Student: How does a binder grip a helical surface where leucines and isoleucines alternate with tiny alanines and glycines, with charged residues scattered among them? That is the problem posed by EspC, a type VII excreted virulence factor from Saccharopolyspora shandongensis.

The target sequence is: MSALERVLADVDAALMGISTGQQGIVHAQECLDEAGRPDGLGMLLGSRDEGALHALECADRAANELVRLHQMLSKIHDAVTPVAPVDQRKAGRRSKTVDW

The starting 86-residue minibinder is: DEDEKEEIEKALKQIDNKNFNDKYDSQFDKVMKLFEPLAKYFSKKGNDDVLDVIKKAEKKVKKSKKKLKEFDSMDSSKLFKELKKD

Folding the sequences together gives this model.
């Protein structure tokens, strides 16, 4: 295996890890949205209980930090993408078969 | 292809792995610290449906961090030096 082939293999593995990580963050955002349903966190809206208010604040902050984390992973993905093989950049990002 | 190799070398030189790794590790920690009290609240209330969804979210974040180890282990400086040896 040539040096170029070794470098591209390592970069490809890194890019796949970043992409899979991004999908995991999207799934976590979806779960947090589900927890926010009317019969979940929605039941706490307007509560005067300090425990409930703290839980709502933690959920709101977690949603914001997940957005920031996803944005950060996107920046890393964009930084690594120019290094990836052309075929990998066109084809591999369309896959929906990643197991979570 | 020498043109392709040069483009790759240029791109590797611009990657700052250490800076990226420090930033996203901190961000993962922030998220995990917020999920902990959230899960604890619904565990105490006995709301298993919401608790299960929150724990699922937490598990997805943990798995995401684990997958980033592929990038965390990538050493762009070392890869750049290996490519230059050719």

Tutor: It lays two long helices, 2 and 3, along that surface, with helices 1 and 4 adding contacts. Nothing here comes from an assay: structures and binding effects alike are predictions. Mutations always refer to the binder, and each candidate is built on and compared with the baseline, the best design so far.

Student: Is the variant with L12->F and E82->D worth pursuing?

Tutor: No, it is predicted to bind worse. Position 12 trades target V83 for V11, while the shortened acid at 82 no longer grazes target R6. Binder A11 and F20 also lose contacts, suggesting disturbed packing nearby.

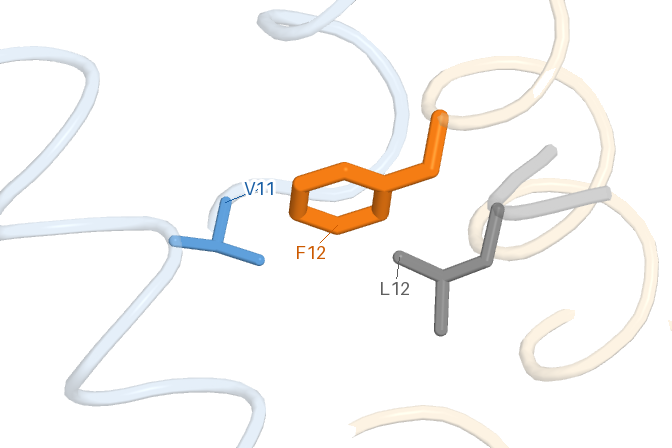
L12->F beside target V11, with the old side chain gray, the new one orange and the target blue. Each close-up shows one of several predicted models, with close polar atoms joined by dashes; the description keeps to bonds found in a majority of the models.

Student: Are K30->M, F35->A, F42->W and E82->Y tolerated without loss of affinity?

Tutor: No, predicted affinity falls. The binder sits differently: W42 keeps target L41 but exchanges L44 for E30, C31 and E34, and binder M30 and A35 find new partners. That shift obscures any single cause.

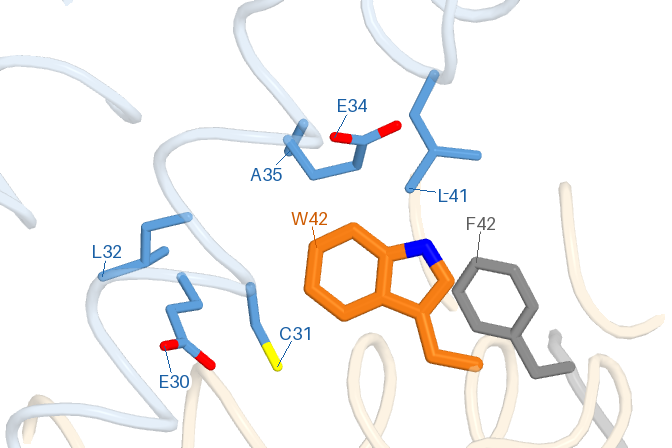
F42->W near target E30, C31, E34 and L41, with the old binder overlaid on the new pose.

Student: How do L12->N, K23->R and L38->M alter the interaction?

Tutor: The modelled interaction is greatly diminished. M38 adds target L32 and C58, but N12 leaves target V83 and R23 only brushes target M72. Binder A11, I15 and F20 lose packing too, which may outweigh the gain.

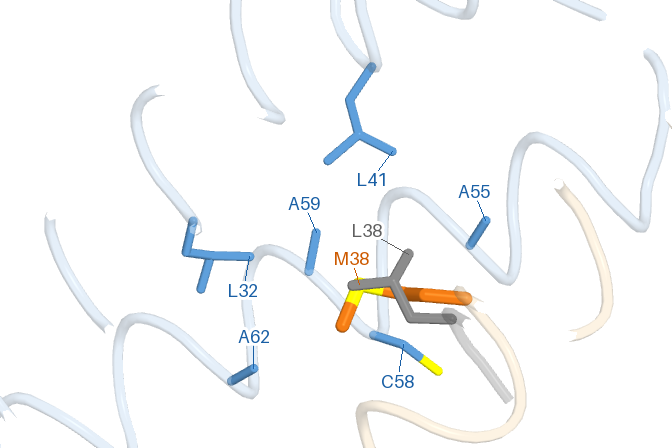
L38->M among target L32, A55, C58 and A59.

Student: True or false: V31->W, D49->Q, V53->I and K60->D strengthen binding.

Tutor: False; predicted binding is far weaker, and no reliable arrangement emerges. V31 normally rests against target E65 and L66, where tryptophan may not fit, though the other mutations could contribute.

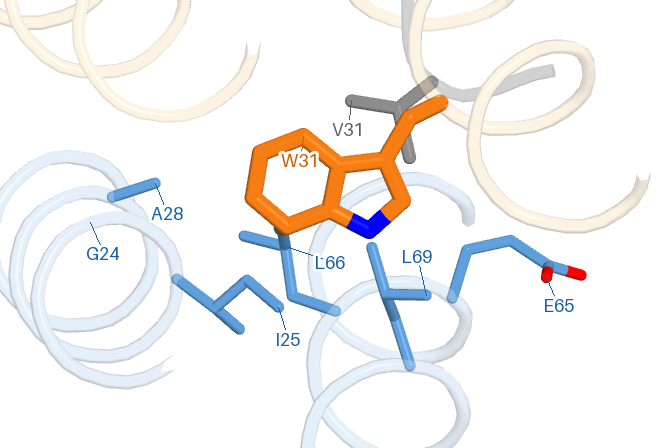
V31->W with target E65, L66 and L69.

Student: True or false: relative to the baseline, K23->E, V50->M and K60->M would favor binding.

Tutor: False; binding is expected to stay about the same. M50 adds target A35, while E23 loosens its contact with target M72. M60 covers target H27 and A28 as lysine does, so that contact seems not to need a positive charge.

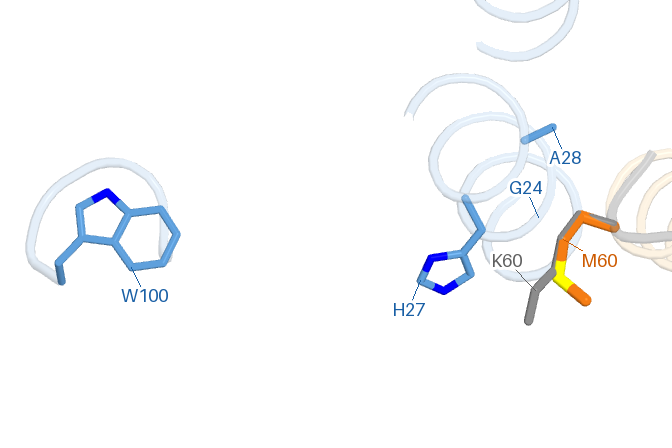
K60->M beside target H27 and A28.

Student: Is combining F35->L, Y41->F, K60->Y and L68->M worthwhile?

Tutor: Yes, this candidate is predicted to bind better and becomes the baseline. Y60 spreads its ring over target H27, A28 and now C31. F41 sheds a hydroxyl while keeping the nonpolar target patch of L44, G51, A52 and A55. M68 retains target I18 and L73, and L35 makes only light contact. Better hydrophobic packing is plausible, but no mutation is isolated.

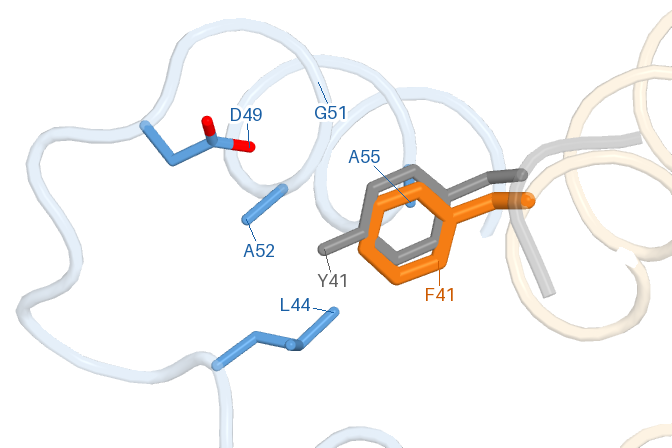
Y41->F against target L44, G51, A52 and A55.

Student: Does affinity survive I15->M, V53->K, K67->Q and E70->V intact?

Tutor: No, computed affinity drops. K53 forms a salt bridge with target E34 but gives up C31, and V70 loses target G17. An exposed ion pair competes with water and may not repay lost packing.

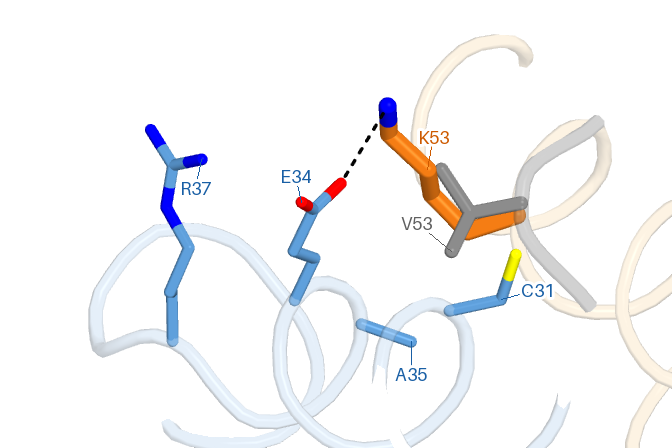
V53->K near target C31, E34 and A35.

Student: What do F42->M and D86->R do to the interaction?

Tutor: They leave it essentially unaltered in the model. Methionine takes over the ring's contact with target L41. R86 loses target A3, while binder E82 gains a salt bridge to target R6, perhaps compensating.

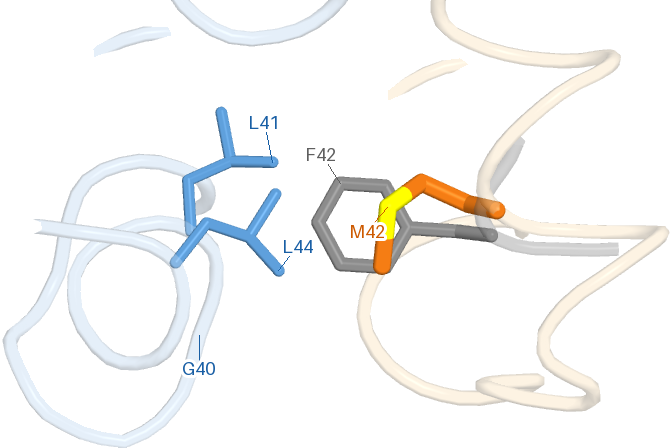
F42->M beside target G40, L41 and L44.

Student: True or false: F42->L, V53->S and K67->N strengthen binding.

Tutor: True, predicted binding improves, and all three join the baseline. L42 keeps target L41, which binder L38 now reaches too. S53 keeps target A35 but drops C31 and E34, and N67 stays on target T20. Smaller side chains may let the helices settle together, though the contacts alone don't explain the gain.

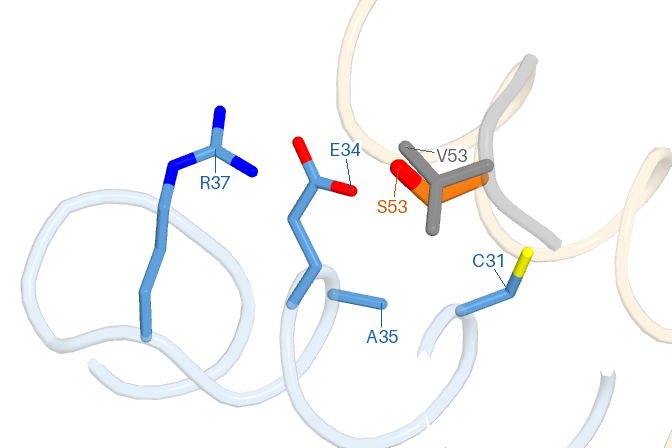
V53->S near target C31, E34 and A35.

Student: True or false: Q27->L, F41->Y and E70->P would favor binding over that baseline.

Tutor: False; modelled binding hardly moves. L27 exchanges hydrogen bonds to target E65 for packing against target R68. Y41 keeps the same partners, and P70 loses target G17. Opposing effects could be cancelling.

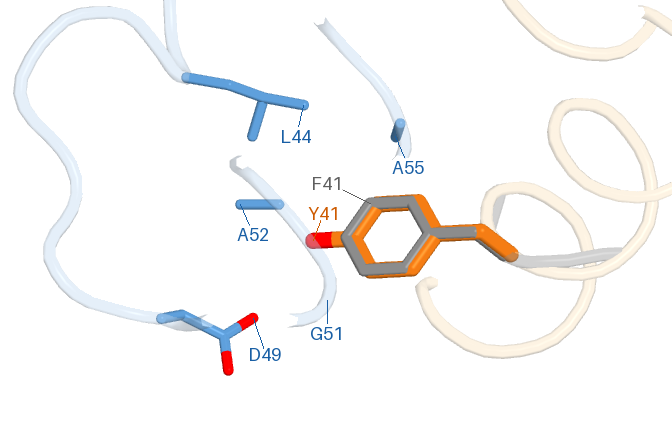
F41->Y against target G51, A52 and A55.

Student: Is A11->D with Q27->L worth pursuing?

Tutor: Yes, the pair is predicted to bind better and is carried forward. L27 again surrenders the hydrogen bonds and lies against target R68, L69 and M72, whose nonpolar portions should suit leucine. D11 keeps alanine's partners, target P82 and V83. Either mutation could supply the gain.

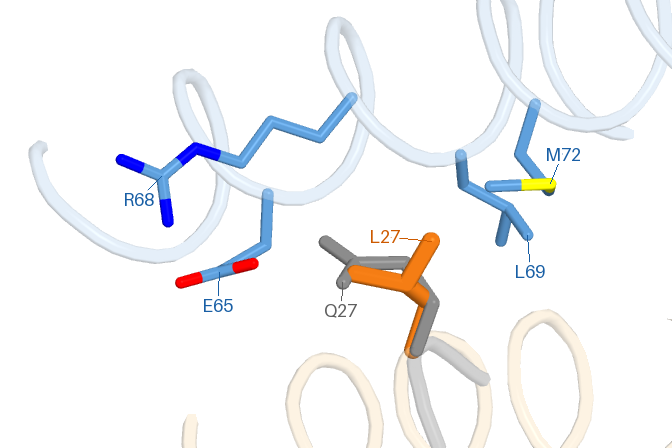
Q27->L among target E65, R68, L69 and M72.

Student: Are L27->M, F41->R, E70->K and L79->E tolerated?

Tutor: No, affinity is expected to fall. R41 pairs with target D49 but abandons L44, A52 and A55. E79 likewise pairs with target R6 while leaving V7 and D10. K70 loses the salt bridge to target K96, and M27 keeps its partners. Swapping packing for ion pairs again looks costly.

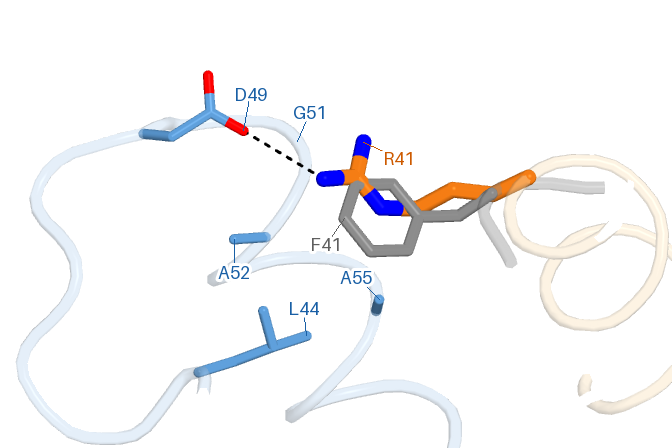
F41->R near target L44, D49, G51 and A55.

Student: How do F28->N, A57->P and S64->N change the interaction?

Tutor: It is sharply diminished in the prediction, with no trustworthy placement. In the baseline, F28 meets target I25 and L69, A57 meets target A28, and S64 hydrogen-bonds to the backbone of target G21. Proline could distort helix 3, and asparagine may be too polar at 28 or too large at 64.

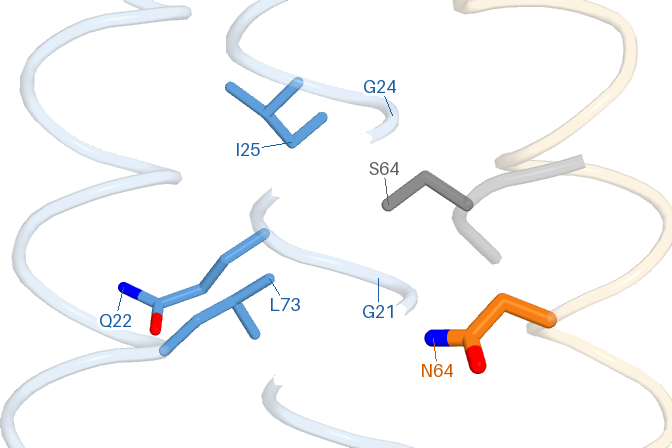
S64->N near target G21, G24 and I25, with the variant overlaid on the baseline pose.

Student: True or false: I8->V, L38->V and D48->K strengthen binding.

Tutor: False; computed binding is essentially unchanged. Both valines preserve the existing hydrophobic contacts, adding target L4 and C58 respectively. Position 48 has no lasting contact with either charge.

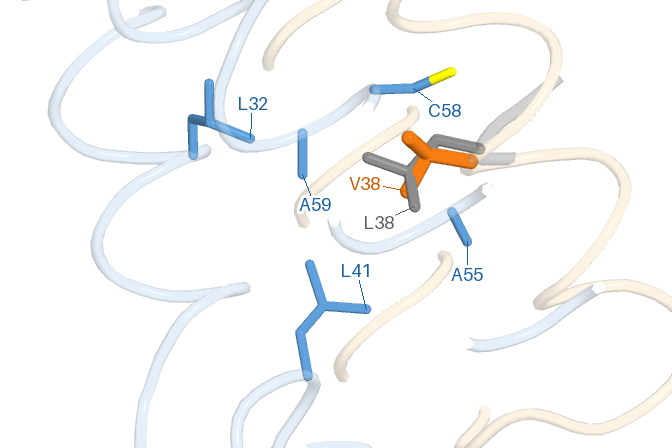
L38->V among target L41, A55, C58 and A59.

Student: True or false: against the baseline, F28->M, S53->K and A57->E would favor binding.

Tutor: False; they are predicted to disfavor it strongly. The complex is too uncertain to read new contacts. My inference is that glutamate brings bulk and charge into the close approach between binder A57 and target A28, but the other mutations may matter too.

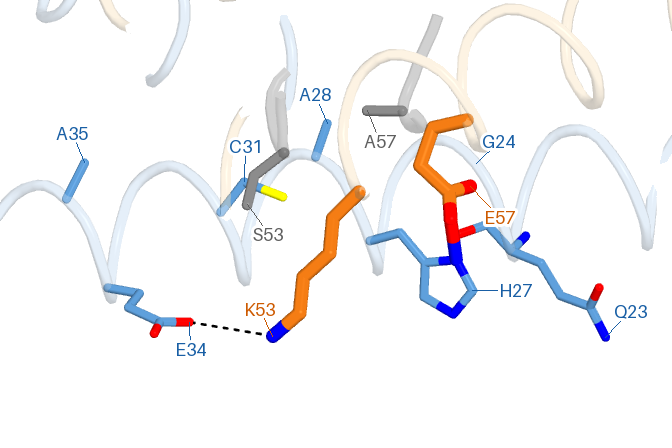
A57->E and S53->K with target A28, C31, E34 and A35.

Student: Is the candidate with A57->W, K63->R, E70->A and D86->P worth pursuing?

Tutor: No, it is expected to bind far worse, and has no dependable docked structure. Tryptophan may crowd target A28. The other mutations also put baseline contacts at risk: K63 with target D99 and W100, E70 with target K96, and D86 with target A3.

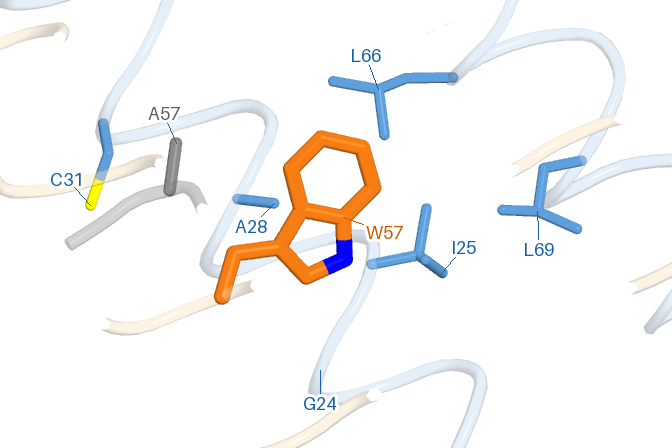
A57->W near target G24, A28 and C31, with the variant overlaid on the baseline pose.

Student: Can the binder take D11->L and E70->P without losing affinity?

Tutor: No, modelled affinity declines. L11 keeps target P82 and V83, but P70 trades target G17 and the K96 salt bridge for A13. Binder K63 also loses its hydrogen bond to target D99. Those polar losses, or proline straining the helix, could be responsible.

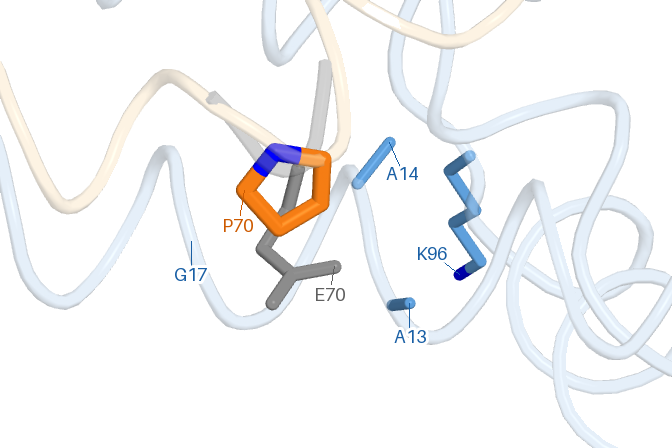
E70->P near target A13, G17 and K96.

Student: How do V31->P, K63->M and L83->F affect the interaction?

Tutor: The predicted interaction is diminished. P31 still touches target E65 and L66, but proline cannot donate the backbone hydrogen bond a helix uses. M63 keeps target W100 while losing the bond to D99. F83 adds target A3 and V7, apparently without making up the difference.

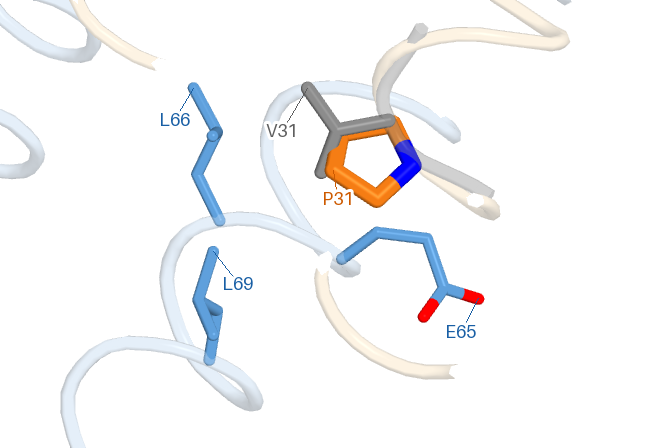
V31->P beside target E65, L66 and L69.

Student: True or false: L38->V and L79->M would favor binding relative to the baseline.

Tutor: False; expected binding is about the same. V38 again adds target C58, and M79 keeps target V7 and D10. Both sites seem to accept these conservative swaps.

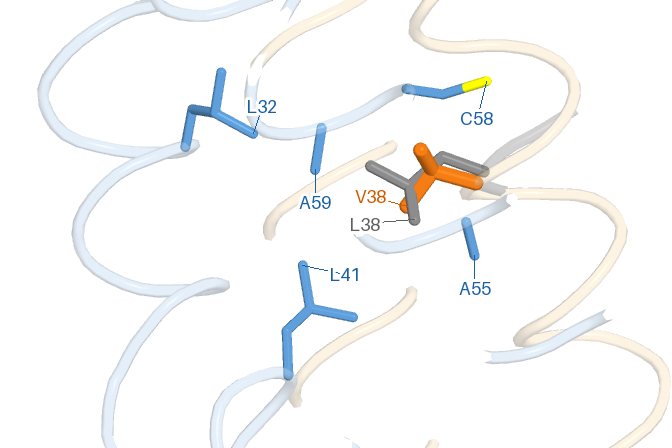
L38->V with target L41, A55, C58 and A59.

Student: Which design comes out best?

Tutor: The one carrying A11->D, Q27->L, F35->L, Y41->F, F42->L, V53->S, K60->Y, K67->N and L68->M. It is predicted to bind far better than the start, with a confidently modelled interface.

Its sequence is: DEDEKEEIEKDLKQIDNKNFNDKYDSLFDKVMKLLEPLAKFLSKKGNDDVLDSIKKAEKYVKKSKKNMKEFDSMDSSKLFKELKKD

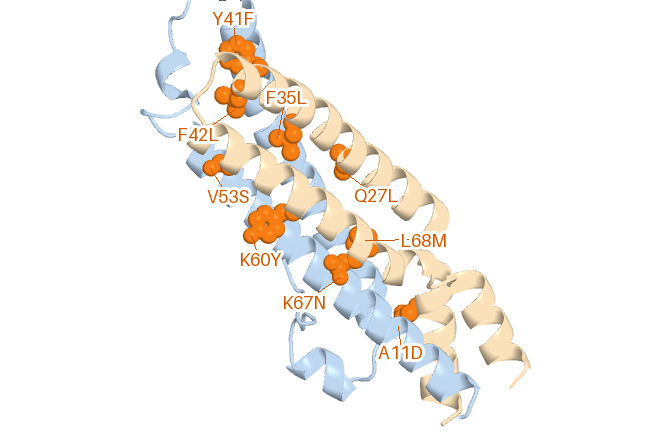
The final complex, with the target pale blue, the binder pale orange and side chains that differ from the start as orange spheres.

Student: So what does this target want from a binder?

Tutor: The predictions favor a long hydrophobic face, though grouped mutations make individual preferences tentative. On helix 2, that means L27 against target R68, L69 and M72, nonpolar residues at 28, 31, 38 and 42, and an aromatic ring at 41. On helix 3, Y60, M68 and F71 supply broad packing, while small S53, A57 and S64 sit against target A35, A28 and G21. Polar contacts complete the interface, with binder K63 reaching target D99, and binder N67 and E70 reaching target K96.

The predictions argue against bulk or charge at 57, tryptophan at 31, prolines within the long helices, and salt bridges bought at the expense of hydrophobic packing.